How does a binder grip a surface that mixes charge, aromatic rings and bare backbone? This site has acidic side chains beside tyrosines and short strands, and any polar group buried there needs a partner to replace the water it loses. The target is a DUF2116 family Zn-ribbon domain-containing protein from a Flavobacteriales bacterium, and the binder is a nanobody. All structures and binding effects here come from a prediction model, not from laboratory tests.

Target sequence: MEIVYNEIQQCKECGDRLRGRADKRYCHDACRSAFNNRKNKALLDPIKSINMALSRNRKILKEVYDLVGDENSVNVRKLIIKGFLFDYYTHIQDASDGKKYKYCYDFGYVESSNGEYLISKYPVTYL

Starting nanobody: QVQLVESGGGLVQPGRSLRLSCAASGYDLSEYRMAWYRQAPGKQRELVASISSSGSIKYADSVKGRFTISRDNGKNTVYLQMNSLKPEDTAVYYCNVFHGPYWGQGTQVTVSS

Here is the predicted structure of the unmutated complex.
């Protein structure tokens, strides 16, 4: 049985008609590289992914802070339900209460007791 | 850097009053919980009073009823009104954003006859 793939007769990158064997996919190595680089760039943008996580975490911390302020703890499940990503933060700051707050920009979080978190707001100084 | 300058300290007799001021440059105090702390010689720095961005106020038990924290957002300034001063109030007083790690020079308050 002969299988013919007519849609493969054009370069996947530039669209030019291909000459040669039926299994050819690209007219040049440069076209192959460009196609693979574009495809991989859309799948592997860690800068955008991390920036989105930090931005979403800040929004979640602000929402909780607006509800409960900085003196009352919240249960960790309040953060989990909102989709908070505990490993994504910009910096750590030793606070005057003896705790190490993790900050997503100007909002921070710290576990104050088992499963309970305090949220703080502190100005971002000098990036 | 966060820039906070404390002022208004001095030497006063017991029972008298002082008003401390904390002025900020570089950021809007109205956005943050602000606090006064004090440190007596040989002792740990302790929280004296705090005022939240929404106006909620807390005091240490040792100063409740005698000290009043307030804020003037138009002047970007926080105050500590200290009435009925006692010798045990003698300390360097510091202003800071609540939980803030950086400290200014403070202002000395000495209560002595």
């Amino acid at each position: 049985m002969e299988i013919v793939y007519n849609e493969i007769q054009q370069c996947k990158e530039c669209g030019d008609r291909l000459r040669g064997r039926a299994d050819k996919r690209y007219c040049h190595d440069a076209c192959r590289s460009a196609f693979n680089n574009r495809k991989n760039k859309a799948l592997l943008d860690p800068i955008k992914s991390i920036n989105m996580a930090l931005s979403r975490n800040r929004k979640i911390l602000k929402e909780v802070y607006d509800l409960v302020g900085d003196e009352n703890s919240v249960n960790v499940r309040k953060l989990i339900i909102k989709g908070f990503l505990f490993d994504y933060y910009t910096h750590i700051q030793d606070a005057s209460d003896g705790k190490k707050y993790k900050y997503c920009y100007d909002f921070g979080y710290v576990e104050s007791s088992n499963g309970e978190y305090l949220i703080s707001k502190y100005p971002v100084t000098y990036l | 850097q966060v820039q906070l300058v404390e002022s208004g300290g001095g030497l006063v007799q017991p029972g008298r009053s002082l008003r401390l001021s904390c002025a900020a440059s570089g950021y809007d105090l109205s956005e943050y919980r602000m606090a006064w702390y004090r440190q007596a010689p040989g002792k740990q720095r302790e929280l004296v009073a705090s005022i939240s961005s929404s106006g909620s106020i807390k005091y240490a038990d040792s100063v409740k009823g005698r000290f009043t924290i307030s804020r003037d957002n138009g002047k970007n300034t926080v105050y500590l009104q200290m009435n009925s001063l006692k010798p045990e109030d003698t300390a360097v007083y510091y202003c800071n954003v609540f939980h803030g790690p950086y400290w200014g020079q403070g202002t000395q308050v000495t209560v002595s006859s």

Both chains are numbered sequentially, without an antibody numbering scheme. Each round mutates the current lead, the best design so far.

What does H99N do in the nanobody's CDR3? The starting design has no reliable pose, so H99 has no contacts to report. Predicted binding is much stronger, and this becomes the current lead. N99 hydrogen-bonds to the backbone of target N72 and I119 and lies against L118 and S120, while its own backbone bonds to target Y101. A compact amide probably suits this exposed backbone.

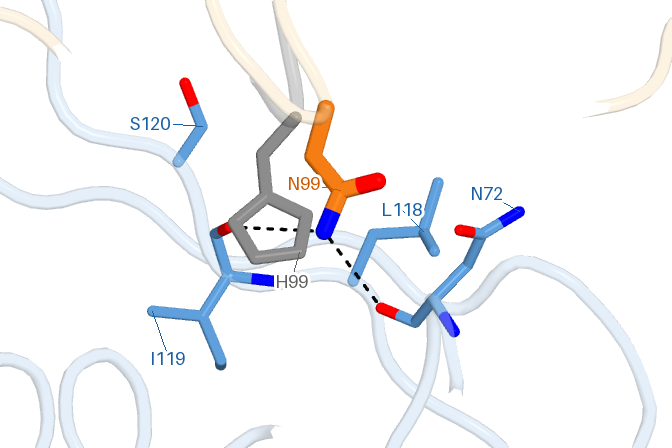
Close-up of H99N with target N72, L118, I119 and S120, the old side chain in gray, the new in orange and target residues in blue. The close-ups each come from a single predicted structure, whose polar contacts are dashed; the description keeps to bonds found in a majority of the models.

What about P101I? The binder's proline rests on target A95, Y101 and Y122 and shares a backbone hydrogen bond with S96. Computed binding goes down sharply. The model cannot place the variant with confidence, perhaps because proline's ring sets the loop's shape.

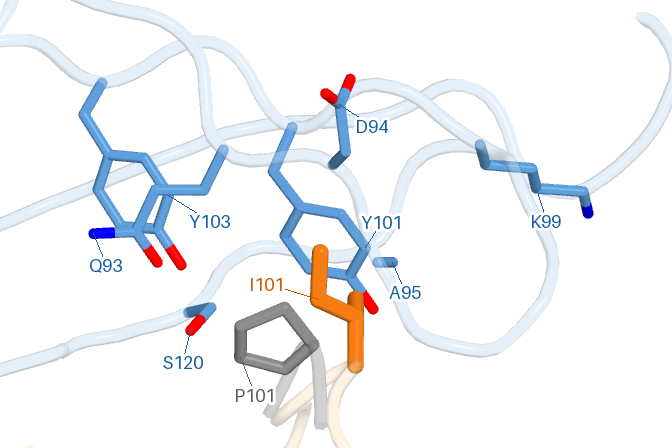
Close-up of P101I with target A95, Y101 and Y103.

How does K58Y fare in CDR2? The lysine forms a salt bridge with target D70. The predicted effect is strongly negative. Y58 finds no lasting partner, and binder Y102 leaves target A95. Losing a positive charge beside an acidic loop is the likely cost.

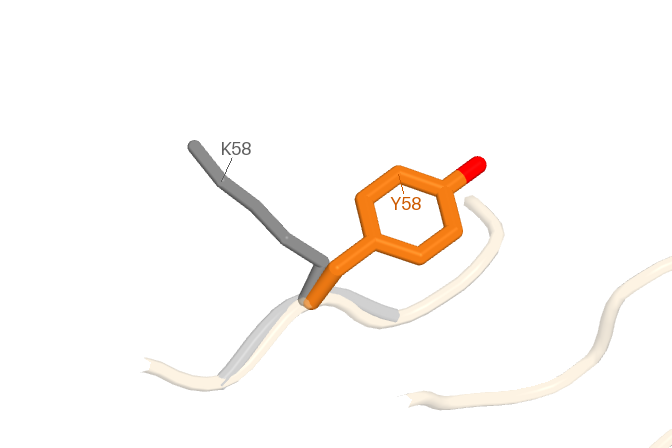
Close-up of K58Y, with no target residue drawn.

What comes of S52K/V97I/Y102Q? S52 has no stable contact, V97 grazes target K121 and Y122, and Y102 bonds to target Q93 and rests on Q93, A95 and Y122. The modelled interaction gets stronger, and all three mutations carry forward. K52 only brushes target D66 and V68, I97 packs against Y122 and P123, and Q102 hydrogen-bonds to S96 and the backbone of D94. Fuller packing and new bonds may both help, but this round cannot separate them.

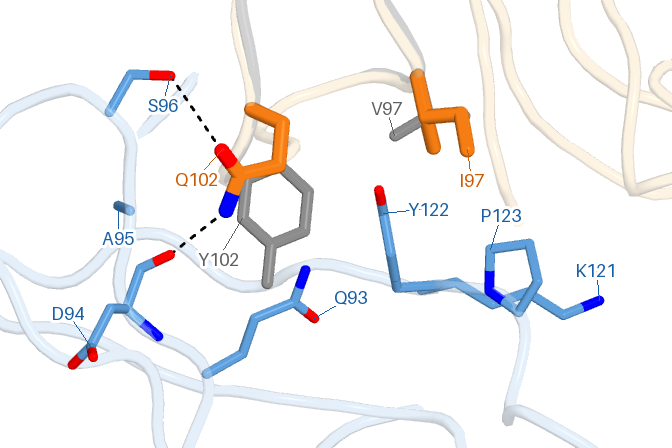
Close-up of Y102Q and V97I with target D94, S96, Y122 and P123.

What happens with G100Y? The glycine's backbone hydrogen-bonds to target Y101. Predicted binding is far weaker, with no dependable pose. The loop may lack room for a ring, or need a bend that glycine makes easily.

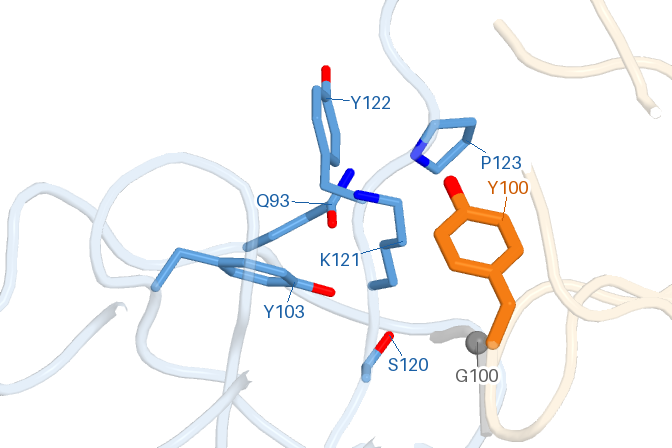
Close-up of G100Y with target Q93, Y103 and Y122.

And Y32L/N99Y? In CDR1, Y32 lies on target K121, Y122 and P123, while N99 bonds to the backbone of target N72 and I119. The pair is far inferior by the score. The binder shifts, L32 misses target Y122, and Y99 ends up at target S96 and D97. Binder P101 loses target A95 and S96, so CDR3 seems displaced, though either mutation could be responsible.

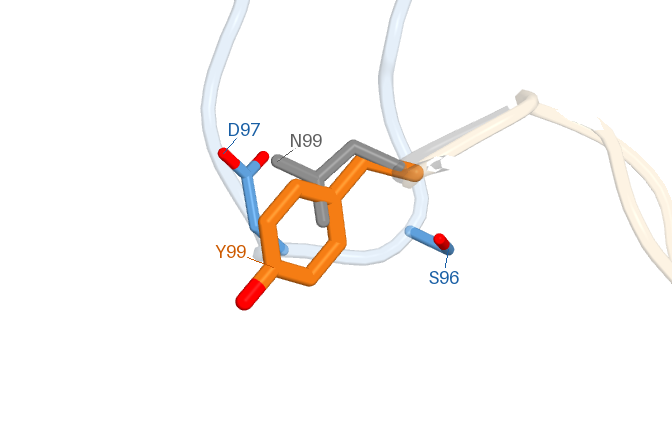
Close-up of N99Y with target S96 and D97.

Where does I97N/G100E/Q102S lead? I97 covers target Y122 and P123, G100 bonds to target Y101, and Q102 to target D94 and S96. Computed binding falls steeply, and no trustworthy pose remains. Lost nonpolar packing, a crowded glycine position and a shorter polar reach are all possible causes.

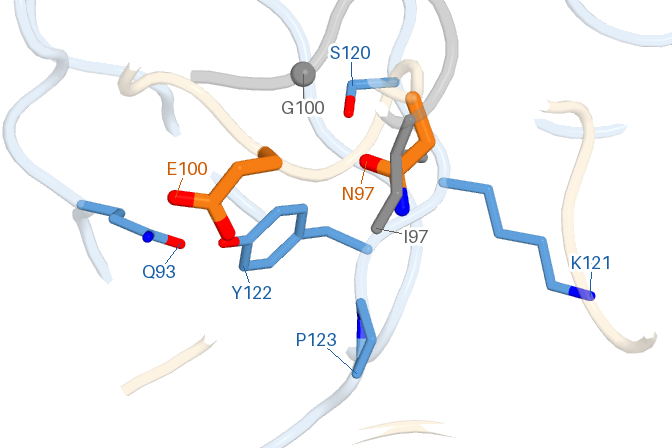
Close-up of I97N and G100E with target S120, Y122 and P123.

What is the effect of Y32R/P101N? Y32 sits on target K121 to P123, and P101 on target Q93, A95, Y101 and Y122. The modelled interaction gets much weaker, and the docking becomes uncertain. Both mutations swap a packing ring for a flexible polar side chain, which plausibly loosens the fit.

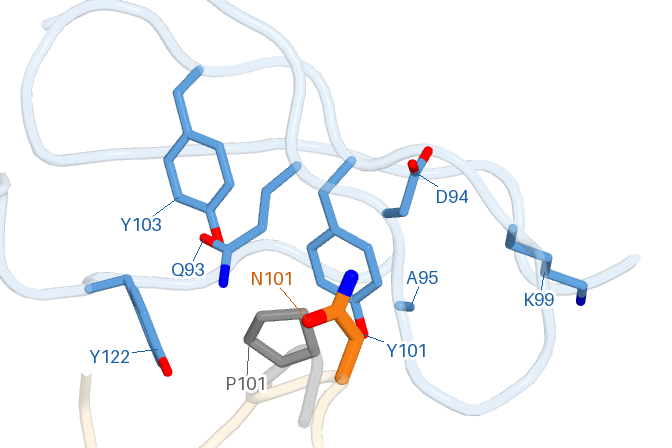
Close-up of P101N with target Q93, A95, Y101 and Y122.

How about K52R/F98L? K52 skims target D66 and V68, and F98 packs against target Y65 and V68. Predicted binding is stronger, making this pair part of the current lead. R52 forms a salt bridge with target D70, and L98 rests on the same residue. Binder R33 now engages target Y65 and D70, while K58 gives up its bridge to D70 and N99 its bonds to target N72 and Y101. The smaller leucine may let the arginines close in, but neither mutation is tested alone.

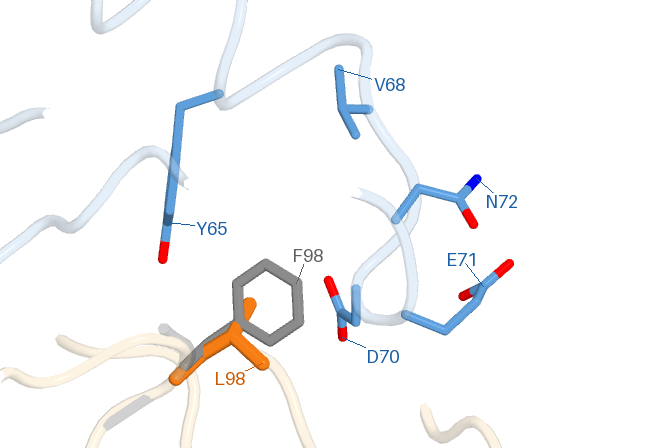
Close-up of F98L with target Y65, V68 and D70.

What does Y32W change? The tyrosine packs against target K121, Y122 and P123. The predicted effect is heavily negative. Tryptophan touches the same residues, but binder E31 loses its backbone bond to target K121, and N99 regains one to target Y101. The larger ring may nudge CDR1, although these contacts hardly explain so large a drop.

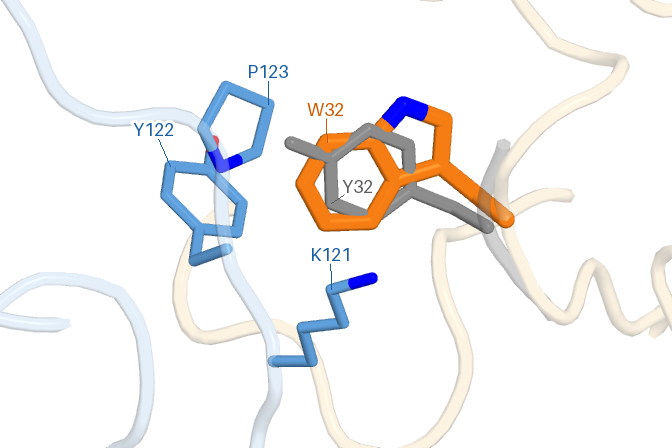
Close-up of Y32W with target K121, Y122 and P123.

What follows from R52A? The arginine is salt-bridged to target D70. Computed binding goes down a long way. Alanine holds no contact, the pose moves, and binder R33 leaves target Y65 and pairs with E71. In this design R52 appears to steady the arrangement around the acidic loop.

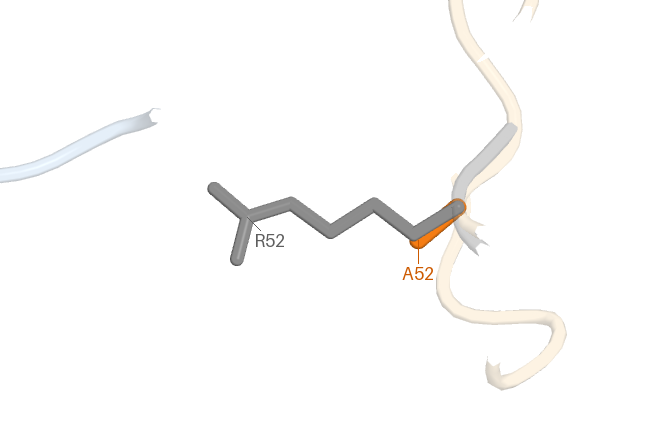
Close-up of R52A, with no target residue drawn.

How does Y32D/S50R turn out? Y32 covers target K121 to P123, and S50 touches and hydrogen-bonds to target D70. The variant is markedly inferior by the score. D32 bonds to target Y65 and keeps K121 but loses Y122 and P123. R50 and K58 bridge to target D70, while R33 loses its bridge there and L47 leaves target D70 and E71. The new salt bridges seem not to repay what is displaced.

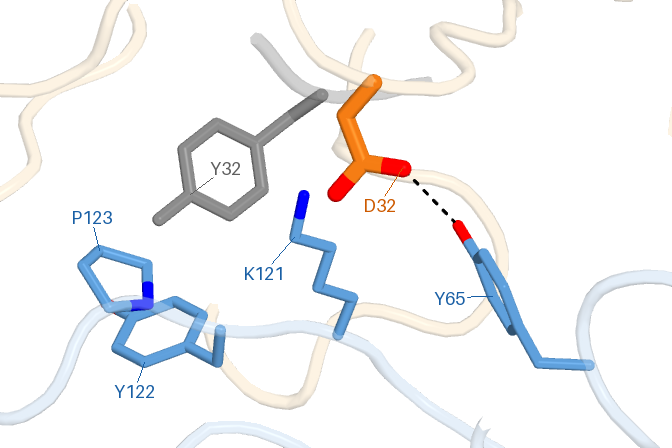
Close-up of Y32D with target Y65, K121, Y122 and P123.

What happens when I97V removes one methyl group? The isoleucine spans target Y122 and P123. Predicted binding is much weaker. Valine reaches only Y122, and binder K58 loses a salt bridge with target E71, despite new hydrogen bonds elsewhere. Reaching P123 probably matters, which suggests that V97I contributed earlier.

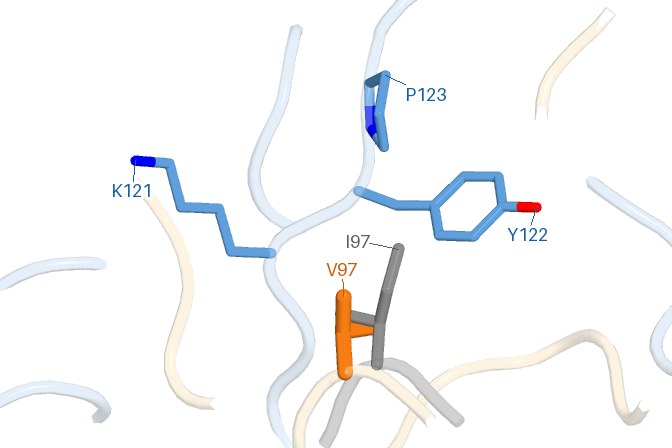
Close-up of I97V with target K121, Y122 and P123.

And I97F/L98I? I97 lies against target Y122 and P123, and L98 against target D70. The modelled interaction gets weaker. Both replacements keep those partners, but binder L47 and S50 stop packing on target D70, and K58 loses its bridge to E71. The altered shapes may unsettle neighbouring contacts.

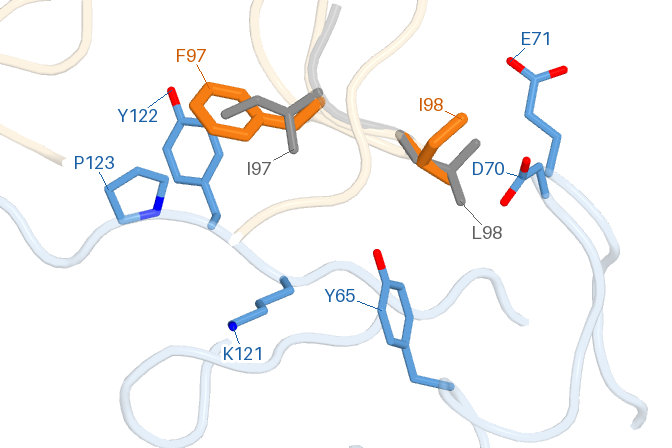
Close-up of I97F and L98I with target D70, Y122 and P123.

What does R52S/N99Y/G100E bring? R52 pairs with target D70, N99 bonds to target I119 and S120, and G100 to target Y101. The predicted effect is severely negative, with no credible placement of the binder. Several anchors change together, so none can be singled out.

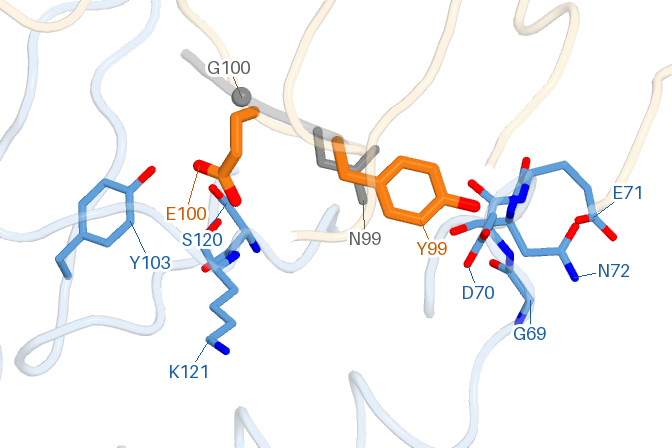
Close-up of N99Y and G100E with target D70, N72 and S120.

How does N99S compare? The asparagine packs against target L118 and S120 and bonds to the I119 backbone. Computed binding drops substantially. Serine bonds to target N72 and keeps a backbone bond to S120, but loses the packing and the I119 bond, and binder R33 loses its bridge to target D70. Serine is probably too short to stand in for the amide.

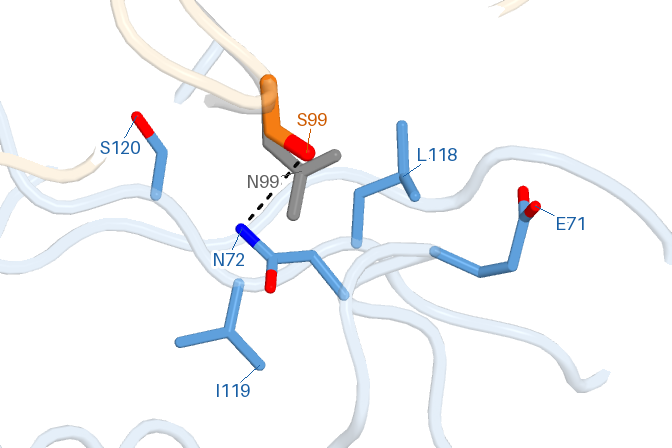
Close-up of N99S with target N72, L118, I119 and S120.

What of N99L/P101M? N99 holds the target's L118 to S120 strand, and P101 contacts target A95, S96, Y101 and Y122. Predicted binding is far weaker, and the pose is unresolved. Leucine cannot make the amide's hydrogen bonds and methionine lacks proline's rigidity, so either loss could account for it.

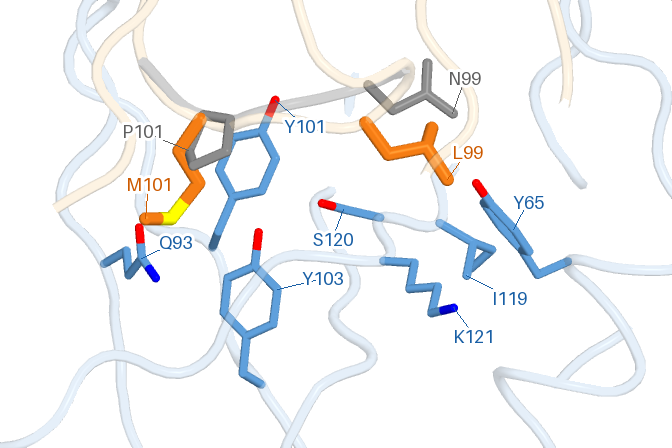
Close-up of P101M and N99L with target Y101, I119 and S120.

What does R33H do in CDR1? The arginine rests on target Y65, bonds to its backbone, and bridges to D66 and D70. The modelled interaction gets considerably weaker. Histidine keeps only the Y65 packing, and binder K58 loses its bridge to target E71. Shorter and mostly neutral, histidine is likely a poor partner for the two aspartates.

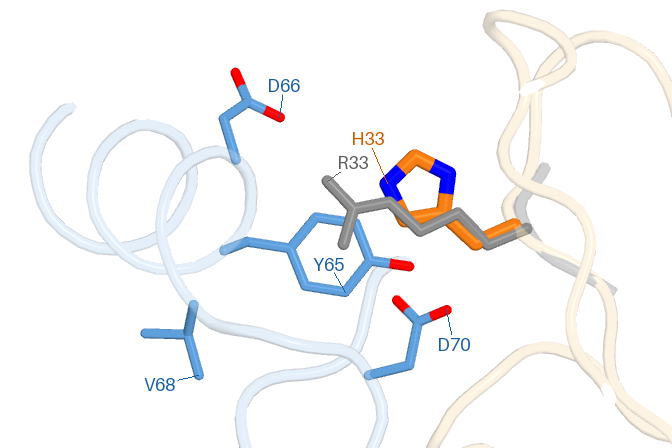
Close-up of R33H with target Y65, D66 and D70.

Which design comes out best? It is the one carrying K52R/F98L on top of H99N and S52K/V97I/Y102Q. Its modelled interface is confident, and its predicted binding is far stronger than at the start.

Final nanobody: QVQLVESGGGLVQPGRSLRLSCAASGYDLSEYRMAWYRQAPGKQRELVASIRSSGSIKYADSVKGRFTISRDNGKNTVYLQMNSLKPEDTAVYYCNILNGPQWGQGTQVTVSS

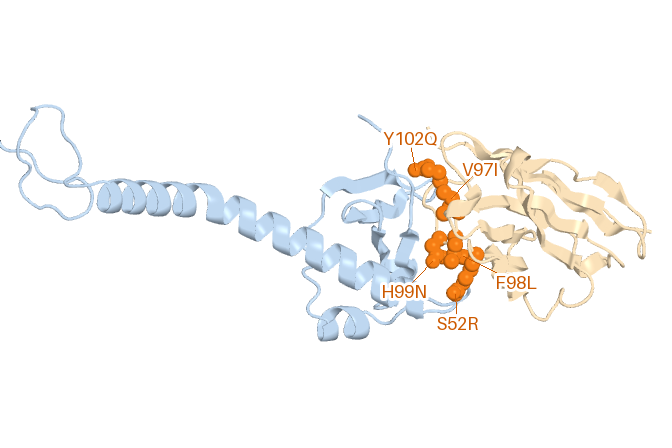
The whole final complex, with the target pale blue, the binder pale orange and side chains that differ from the start as orange spheres.

What does this target want from a binder? The predictions favor long, positive side chains facing its D66, D70 and E71, supplied by binder R33, R52 and K58, with S50 and L98 nestled against D70. Over target Y122 and P123 they favor closely fitted packing from binder Y32 and I97. In CDR3 they favor an asparagine at 99 to bond to the target's backbone, then G100 and P101, with Q102 reaching target D94 and S96. They disfavor removing those positive charges, shrinking binder positions 97 or 99, enlarging 32 or 100, and replacing the proline.